The target was a DUF1499 domain-containing protein.

Target sequence: MGCSTSDSEEHPGLKPVRVPIRRESVFEEAKNLASELPGWRVVRADEREFVIVCERAGGMLAPASTVTIRVEGPEGLPSATVHCSSESRGGLFARDRQNVLEFMTPFRRRVC

Starting nanobody, numbered sequentially along the chain: QVQLVESGGGLVQAGGSLRLSCAASGSIFSIYIVGWYRQAPGKQRELVAAISKRGRPSYADSVKGRFTISRDNAKNTVYLQMNSLKPGDTAVYYCNLLNILPPTEEEYWGQGTQVTVSS

However plausible they appear, all structures and binding effects described here were computed, not measured.

## Candidate 1

Swapping in phenylalanine in place of the binder's Tyr59 and tryptophan in place of its Glu105 was predicted to leave a far weaker binder. No reliable complex emerged, and the starting design remained the reference, meaning the best design so far. Tyr59, in CDR2, had hydrogen-bonded to target Arg22 through its backbone, which phenylalanine shares, while Glu105, in CDR3, had no lasting contact. The contacts therefore did not explain the loss.

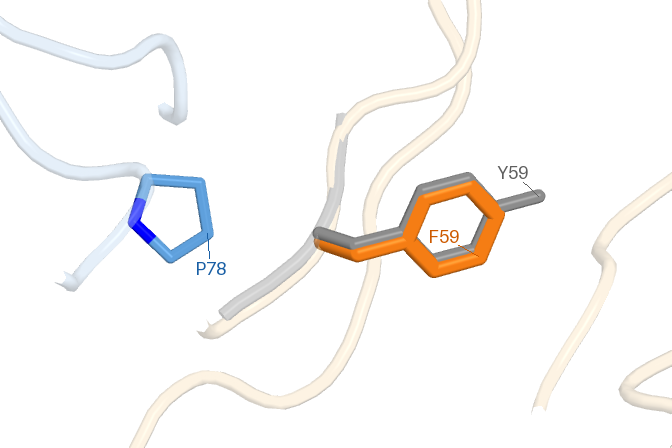
Phenylalanine (orange) in place of Tyr59 (gray), overlaid on the reference pose, with target Pro78 (blue). Dashes in these pictures mark polar contacts in a single prediction; a bond that most other predictions lack is treated as absent in the text.

## Candidate 2

With lysine in place of Ser52, tyrosine in place of Lys53 and arginine in place of Ser58, predicted binding was greatly diminished. Within CDR2, Lys53 had rested against target Cys112, Ser52 had grazed it, and Ser58 had skimmed target Pro20, Ile21, Arg22 and Pro78. The candidate found no convincing placement, perhaps because three bulkier side chains crowded this surface.

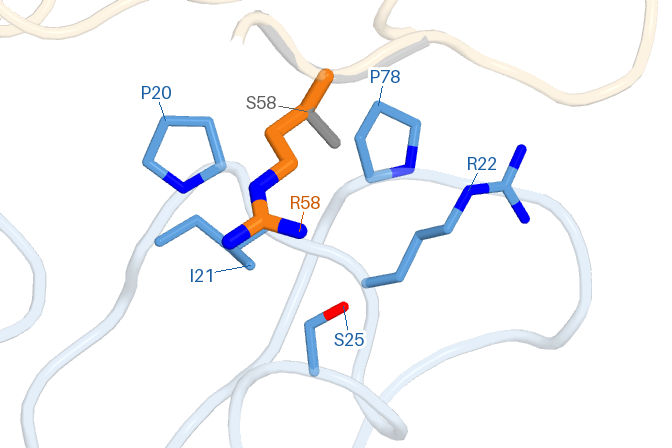
Arginine in place of Ser58, overlaid beside target Pro20, Ile21, Arg22, Ser25 and Pro78.

## Candidate 3

Against the reference, the variant with alanine in place of Ser58 and phenylalanine in place of Tyr59 was predicted to be much the weaker binder. Each swap removed a hydroxyl from the stretch of CDR2 beside target Arg22. The serine may have mattered more than its faint contacts suggested, but the binding geometry was unresolved and the two effects could not be separated.

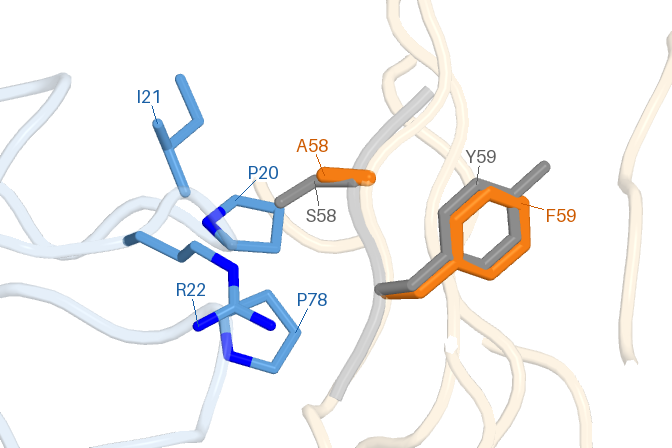
Alanine in place of Ser58 and phenylalanine in place of Tyr59, overlaid beside target Pro20, Ile21, Arg22 and Pro78.

## Candidate 4

Threonine in place of Lys53, together with arginine in place of Thr104, raised the predicted affinity. Threonine kept the packing against target Cys112 with a shorter, uncharged side chain, which may suit the target's arginine-rich end. Position 104 in CDR3 made no persistent contact before or after. Elsewhere, binder Ile100 gained packing against target Val19, and binder Leu101 lost its packing against Cys112. Neither swap could be credited alone, and both passed into the new reference.

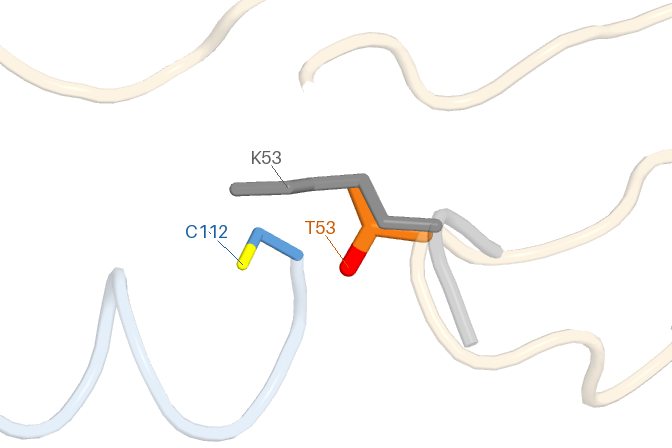
Threonine in place of Lys53, with target Cys112.

## Candidate 5

Computationally, the binder carrying isoleucine in place of Thr53, leucine in place of Ser58 and lysine in place of Pro103 bound far less favorably than the reference. No dependable arrangement was found. Larger hydrophobic groups may have fitted poorly where Thr53 met target Cys112 and Ser58 approached target Ile21. Pro103 had no stable contact, though its ring may have shaped CDR3.

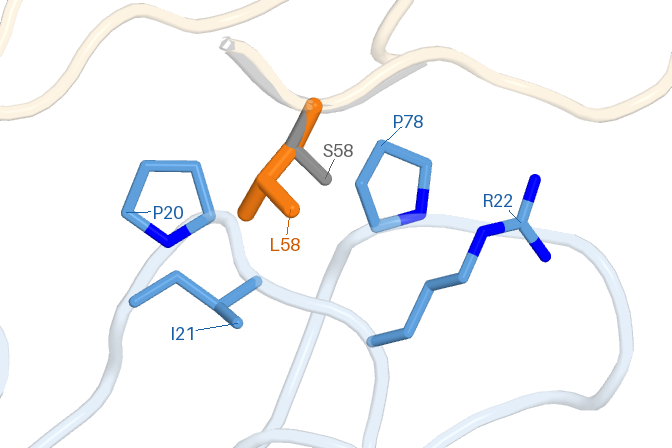
Leucine in place of Ser58, overlaid beside target Pro20, Ile21, Arg22 and Pro78.

## Candidate 6

With valine in place of Thr53 and valine in place of Leu98, modelled binding suffered badly. Val53, similar in shape to threonine but lacking its hydroxyl, still lay against target Cys112. In CDR3, Val98 lost the leucine's light contact with target Arg18 and Pro20, and binder Ile100 no longer packed against target Val19. Shortening position 98 may thus have loosened the loop's fit.

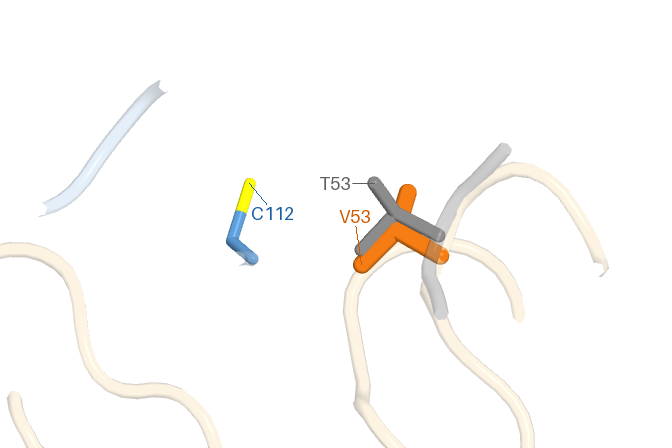
Valine in place of Thr53, with target Cys112.

## Candidate 7

Introducing serine in place of Thr53 and tyrosine in place of Pro102 left a far weaker predicted binder, with no trustworthy placement. Serine lacked a methyl group that may have helped threonine meet target Cys112. Pro102 had sat against target Pro12 and Arg108, and exchanging its compact, rigid ring for a large aromatic group could have disturbed both that packing and the shape of CDR3.

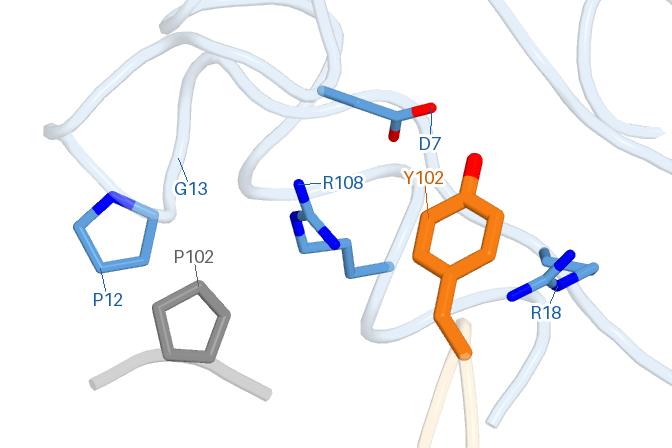
Tyrosine in place of Pro102, overlaid beside target Asp7, Pro12, Gly13, Arg18 and Arg108.

## Candidate 8

In the mutant with serine in place of Ile33 and arginine in place of Thr53, computed binding was sharply diminished. Ile33, in CDR1, had spanned target Pro20 and Cys112, a nonpolar surface that a small polar serine would probably cover poorly. Arginine also returned a long, positive side chain to position 53. These remained inferences, since the new complex was poorly defined.

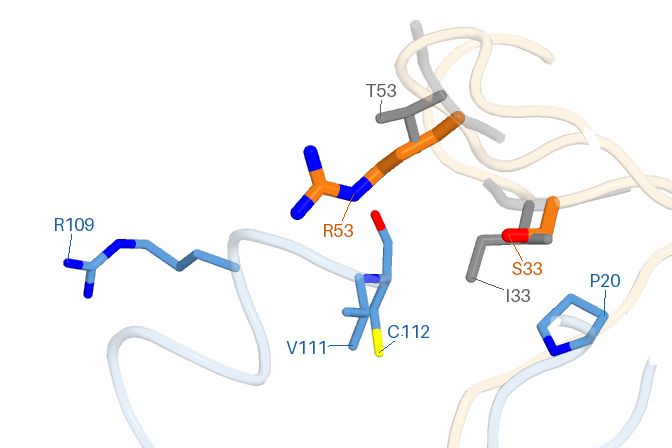
Serine in place of Ile33 and arginine in place of Thr53, with target Pro20, Arg109, Val111 and Cys112.

## Candidate 9

Relative to the reference, the variant with tryptophan in place of Ser52 and glutamate in place of Arg54 was expected to bind far more weakly. Arg54 had brushed target Arg109 and Arg110, where a negative charge might seem welcome. Yet no credible complex formed, possibly because tryptophan was too large for the serine's place beside target Cys112.

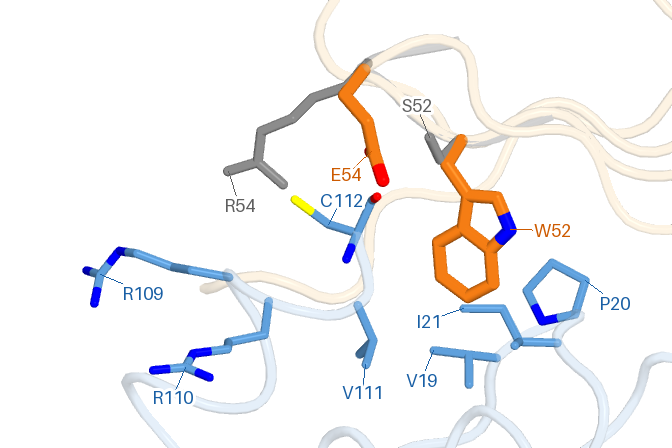
Tryptophan in place of Ser52 and glutamate in place of Arg54, overlaid beside target Val19 to Ile21 and Arg109 to Cys112.

## Candidate 10

Valine in place of Ile33, combined with tyrosine in place of Glu105, lowered the predicted affinity steeply. The binding mode became uncertain. Losing one carbon may have thinned the packing against target Pro20 and Cys112. Glu105 had lightly touched target Pro12 and Arg108 in this reference, so a favorable charge near the arginine may also have been lost.

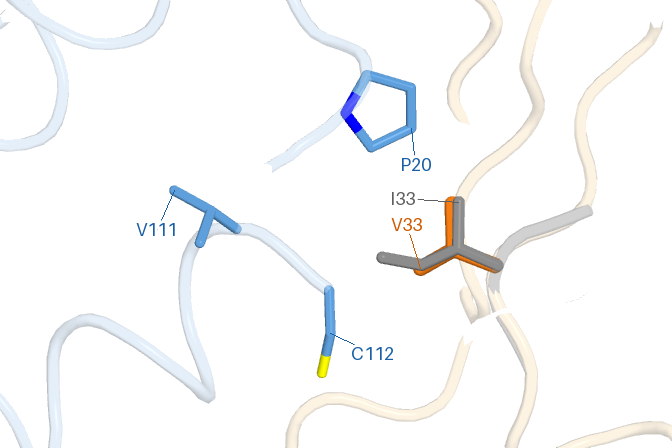
Valine in place of Ile33, with target Pro20, Val111 and Cys112.

## Candidate 11

In the calculations, the binder with phenylalanine in place of both Leu98 and Leu101, and histidine in place of Pro102, compared very unfavorably with the reference. Leu101 had leaned on target Arg108 and Arg109, Pro102 had met target Pro12 and Arg108, and Leu98 had just reached target Arg18 and Pro20. Three aromatic rings may have overfilled this part of the interface, although no firm structure was available to show it.

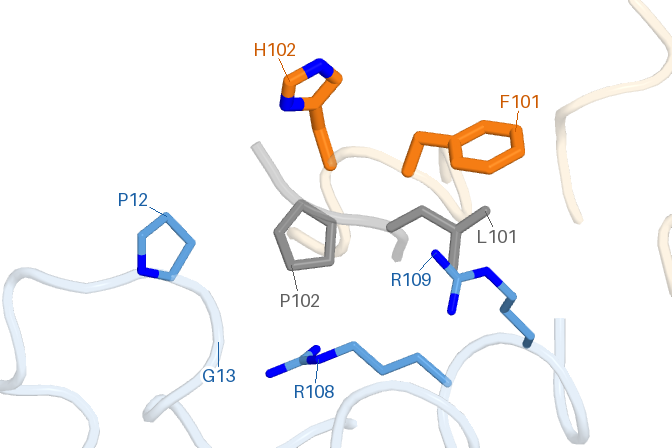
Phenylalanine in place of Leu101 and histidine in place of Pro102, overlaid beside target Pro12, Gly13, Arg108 and Arg109.

## Candidate 12

As for valine in place of Arg56, glutamate in place of Ser58 and isoleucine in place of Leu98, predicted binding suffered. Glu58 packed against target Ile21 and Pro78, which serine had only skimmed. However, position 56 lost its faint contact with target Arg110, as did position 98 with target Arg18 and Pro20. The added packing may have carried a cost, because a carboxylate gives up water when pressed against nonpolar groups.

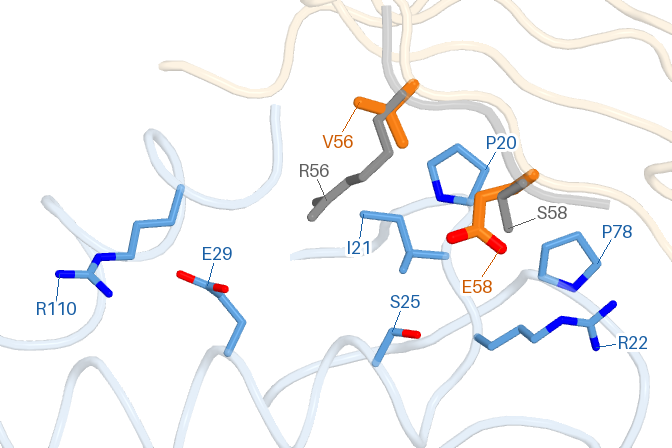
Glutamate in place of Ser58 and valine in place of Arg56, with target residues including Ile21, Arg22, Pro78 and Arg110.

## Candidate 13

Swapping in histidine in place of Ala50, asparagine in place of Ser52 and histidine in place of Tyr59 gave a much weaker binder in the model, without a settled orientation. Ala50 had sat directly against target Pro20, probably leaving little room for a ring. The other two swaps, beside target Cys112 and at the backbone bond to target Arg22, may also have contributed.

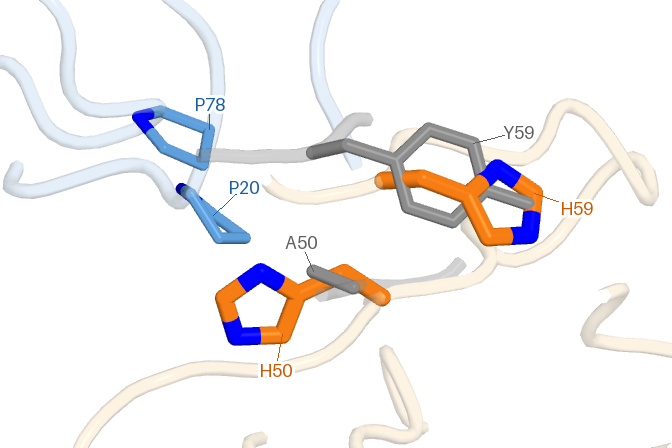
Histidine in place of both Ala50 and Tyr59, with target Pro20 and Pro78.

## Candidate 14

For the mutant with aspartate in place of Ala50 and valine in place of Ile100, expected binding was severely diminished. Ile100 had nestled among target Val17, Val19, Arg108, Val111 and Cys112, with a backbone hydrogen bond to Arg108. The new contacts could not be established, but valine may have underfilled this largely hydrophobic site, while aspartate would have set a charge against target Pro20.

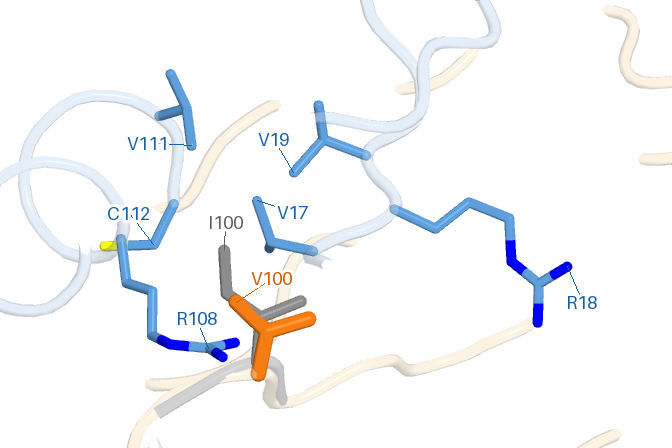
Valine in place of Ile100, overlaid beside target Val17, Arg18, Val19, Arg108, Val111 and Cys112.

## Candidate 15

Versus the reference, the variant with lysine in place of Arg54, phenylalanine in place of Tyr59 and isoleucine in place of Leu101 was predicted to be the stronger binder. Lys54 lost the glancing contact with target Arg109 and Arg110, perhaps easing repulsion between like charges. Ile101 maintained the packing against target Arg108 and Arg109, and Phe59 retained the backbone bond to target Arg22.

All three swaps entered the new reference, their individual shares unknown. That phenylalanine was accepted here suggested that the losses in candidates 1 and 3 arose from its companion swaps or their sequence context.

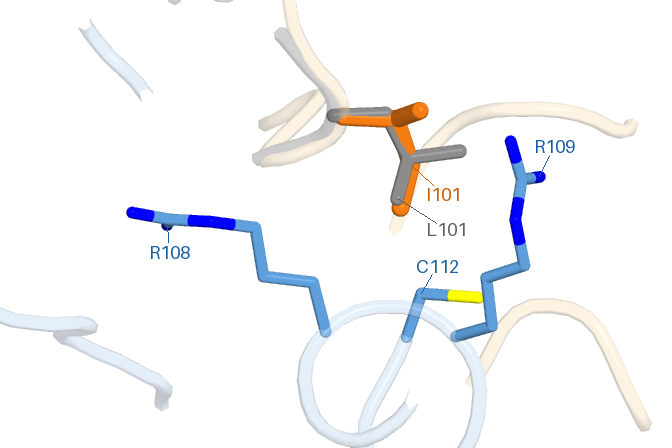
Isoleucine in place of Leu101, with target Arg108, Arg109 and Cys112.

## Candidate 16

Threonine in place of Ser58 and asparagine in place of Ile101 greatly lowered the computed affinity, leaving no well-defined complex. Polar asparagine was probably a poor substitute for isoleucine against the hydrocarbon stems of target Arg108 and Arg109. Threonine kept the serine's hydroxyl near target Ile21 and Pro78, but added a branch that may have fitted awkwardly.

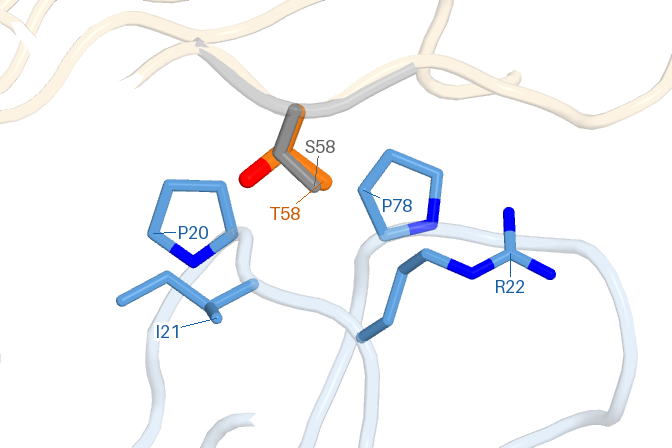
Threonine in place of Ser58, overlaid beside target Pro20, Ile21, Arg22 and Pro78.

## The resulting design

Candidate 15 was the best design overall and was predicted to bind far better than the starting nanobody, from which it differed by Thr53, Lys54, Phe59, Ile101 and Arg104.

Final sequence: QVQLVESGGGLVQAGGSLRLSCAASGSIFSIYIVGWYRQAPGKQRELVAAISTKGRPSFADSVKGRFTISRDNAKNTVYLQMNSLKPGDTAVYYCNLLNIIPPREEEYWGQGTQVTVSS

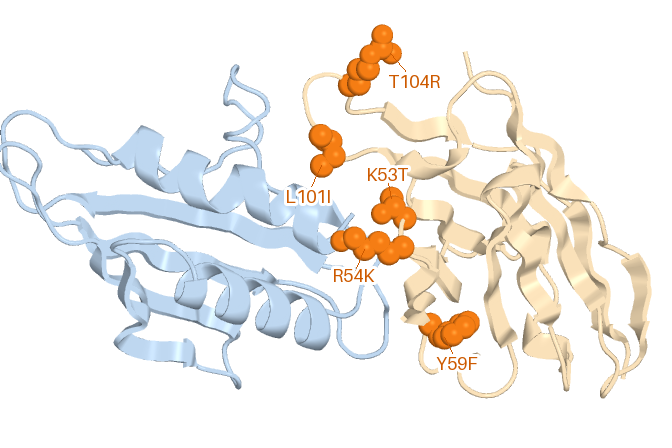
The final complex, with the target pale blue, the binder pale orange and side chains that differ from the start as orange spheres.

The predictions favored a compact, largely nonpolar binding surface. In CDR3, Ile100 packed against target Val19, Arg108, Val111 and Cys112, Ile101 against target Arg108 and Arg109, and Pro102 against target Pro12 and Arg108. Binder Ile33, Leu47 and the small Ala50 gathered around target Pro20, while binder Thr53 met target Cys112. Binder Asp61, a framework residue that like Leu47 was never varied, formed a salt bridge with target Arg22 and a backbone hydrogen bond with target Gly76. Position 59 held its backbone bond to Arg22 as either tyrosine or phenylalanine.

Because swaps always came in groups, preferences at single positions remained tentative. On balance, the predictions favored keeping serine at binder positions 52 and 58, threonine at 53 and leucine at 98. They disfavored shortening the isoleucines at 33 and 100, adding bulk or charge at 50, replacing the proline at 102 with an aromatic residue, and placing a polar or aromatic side chain at 101.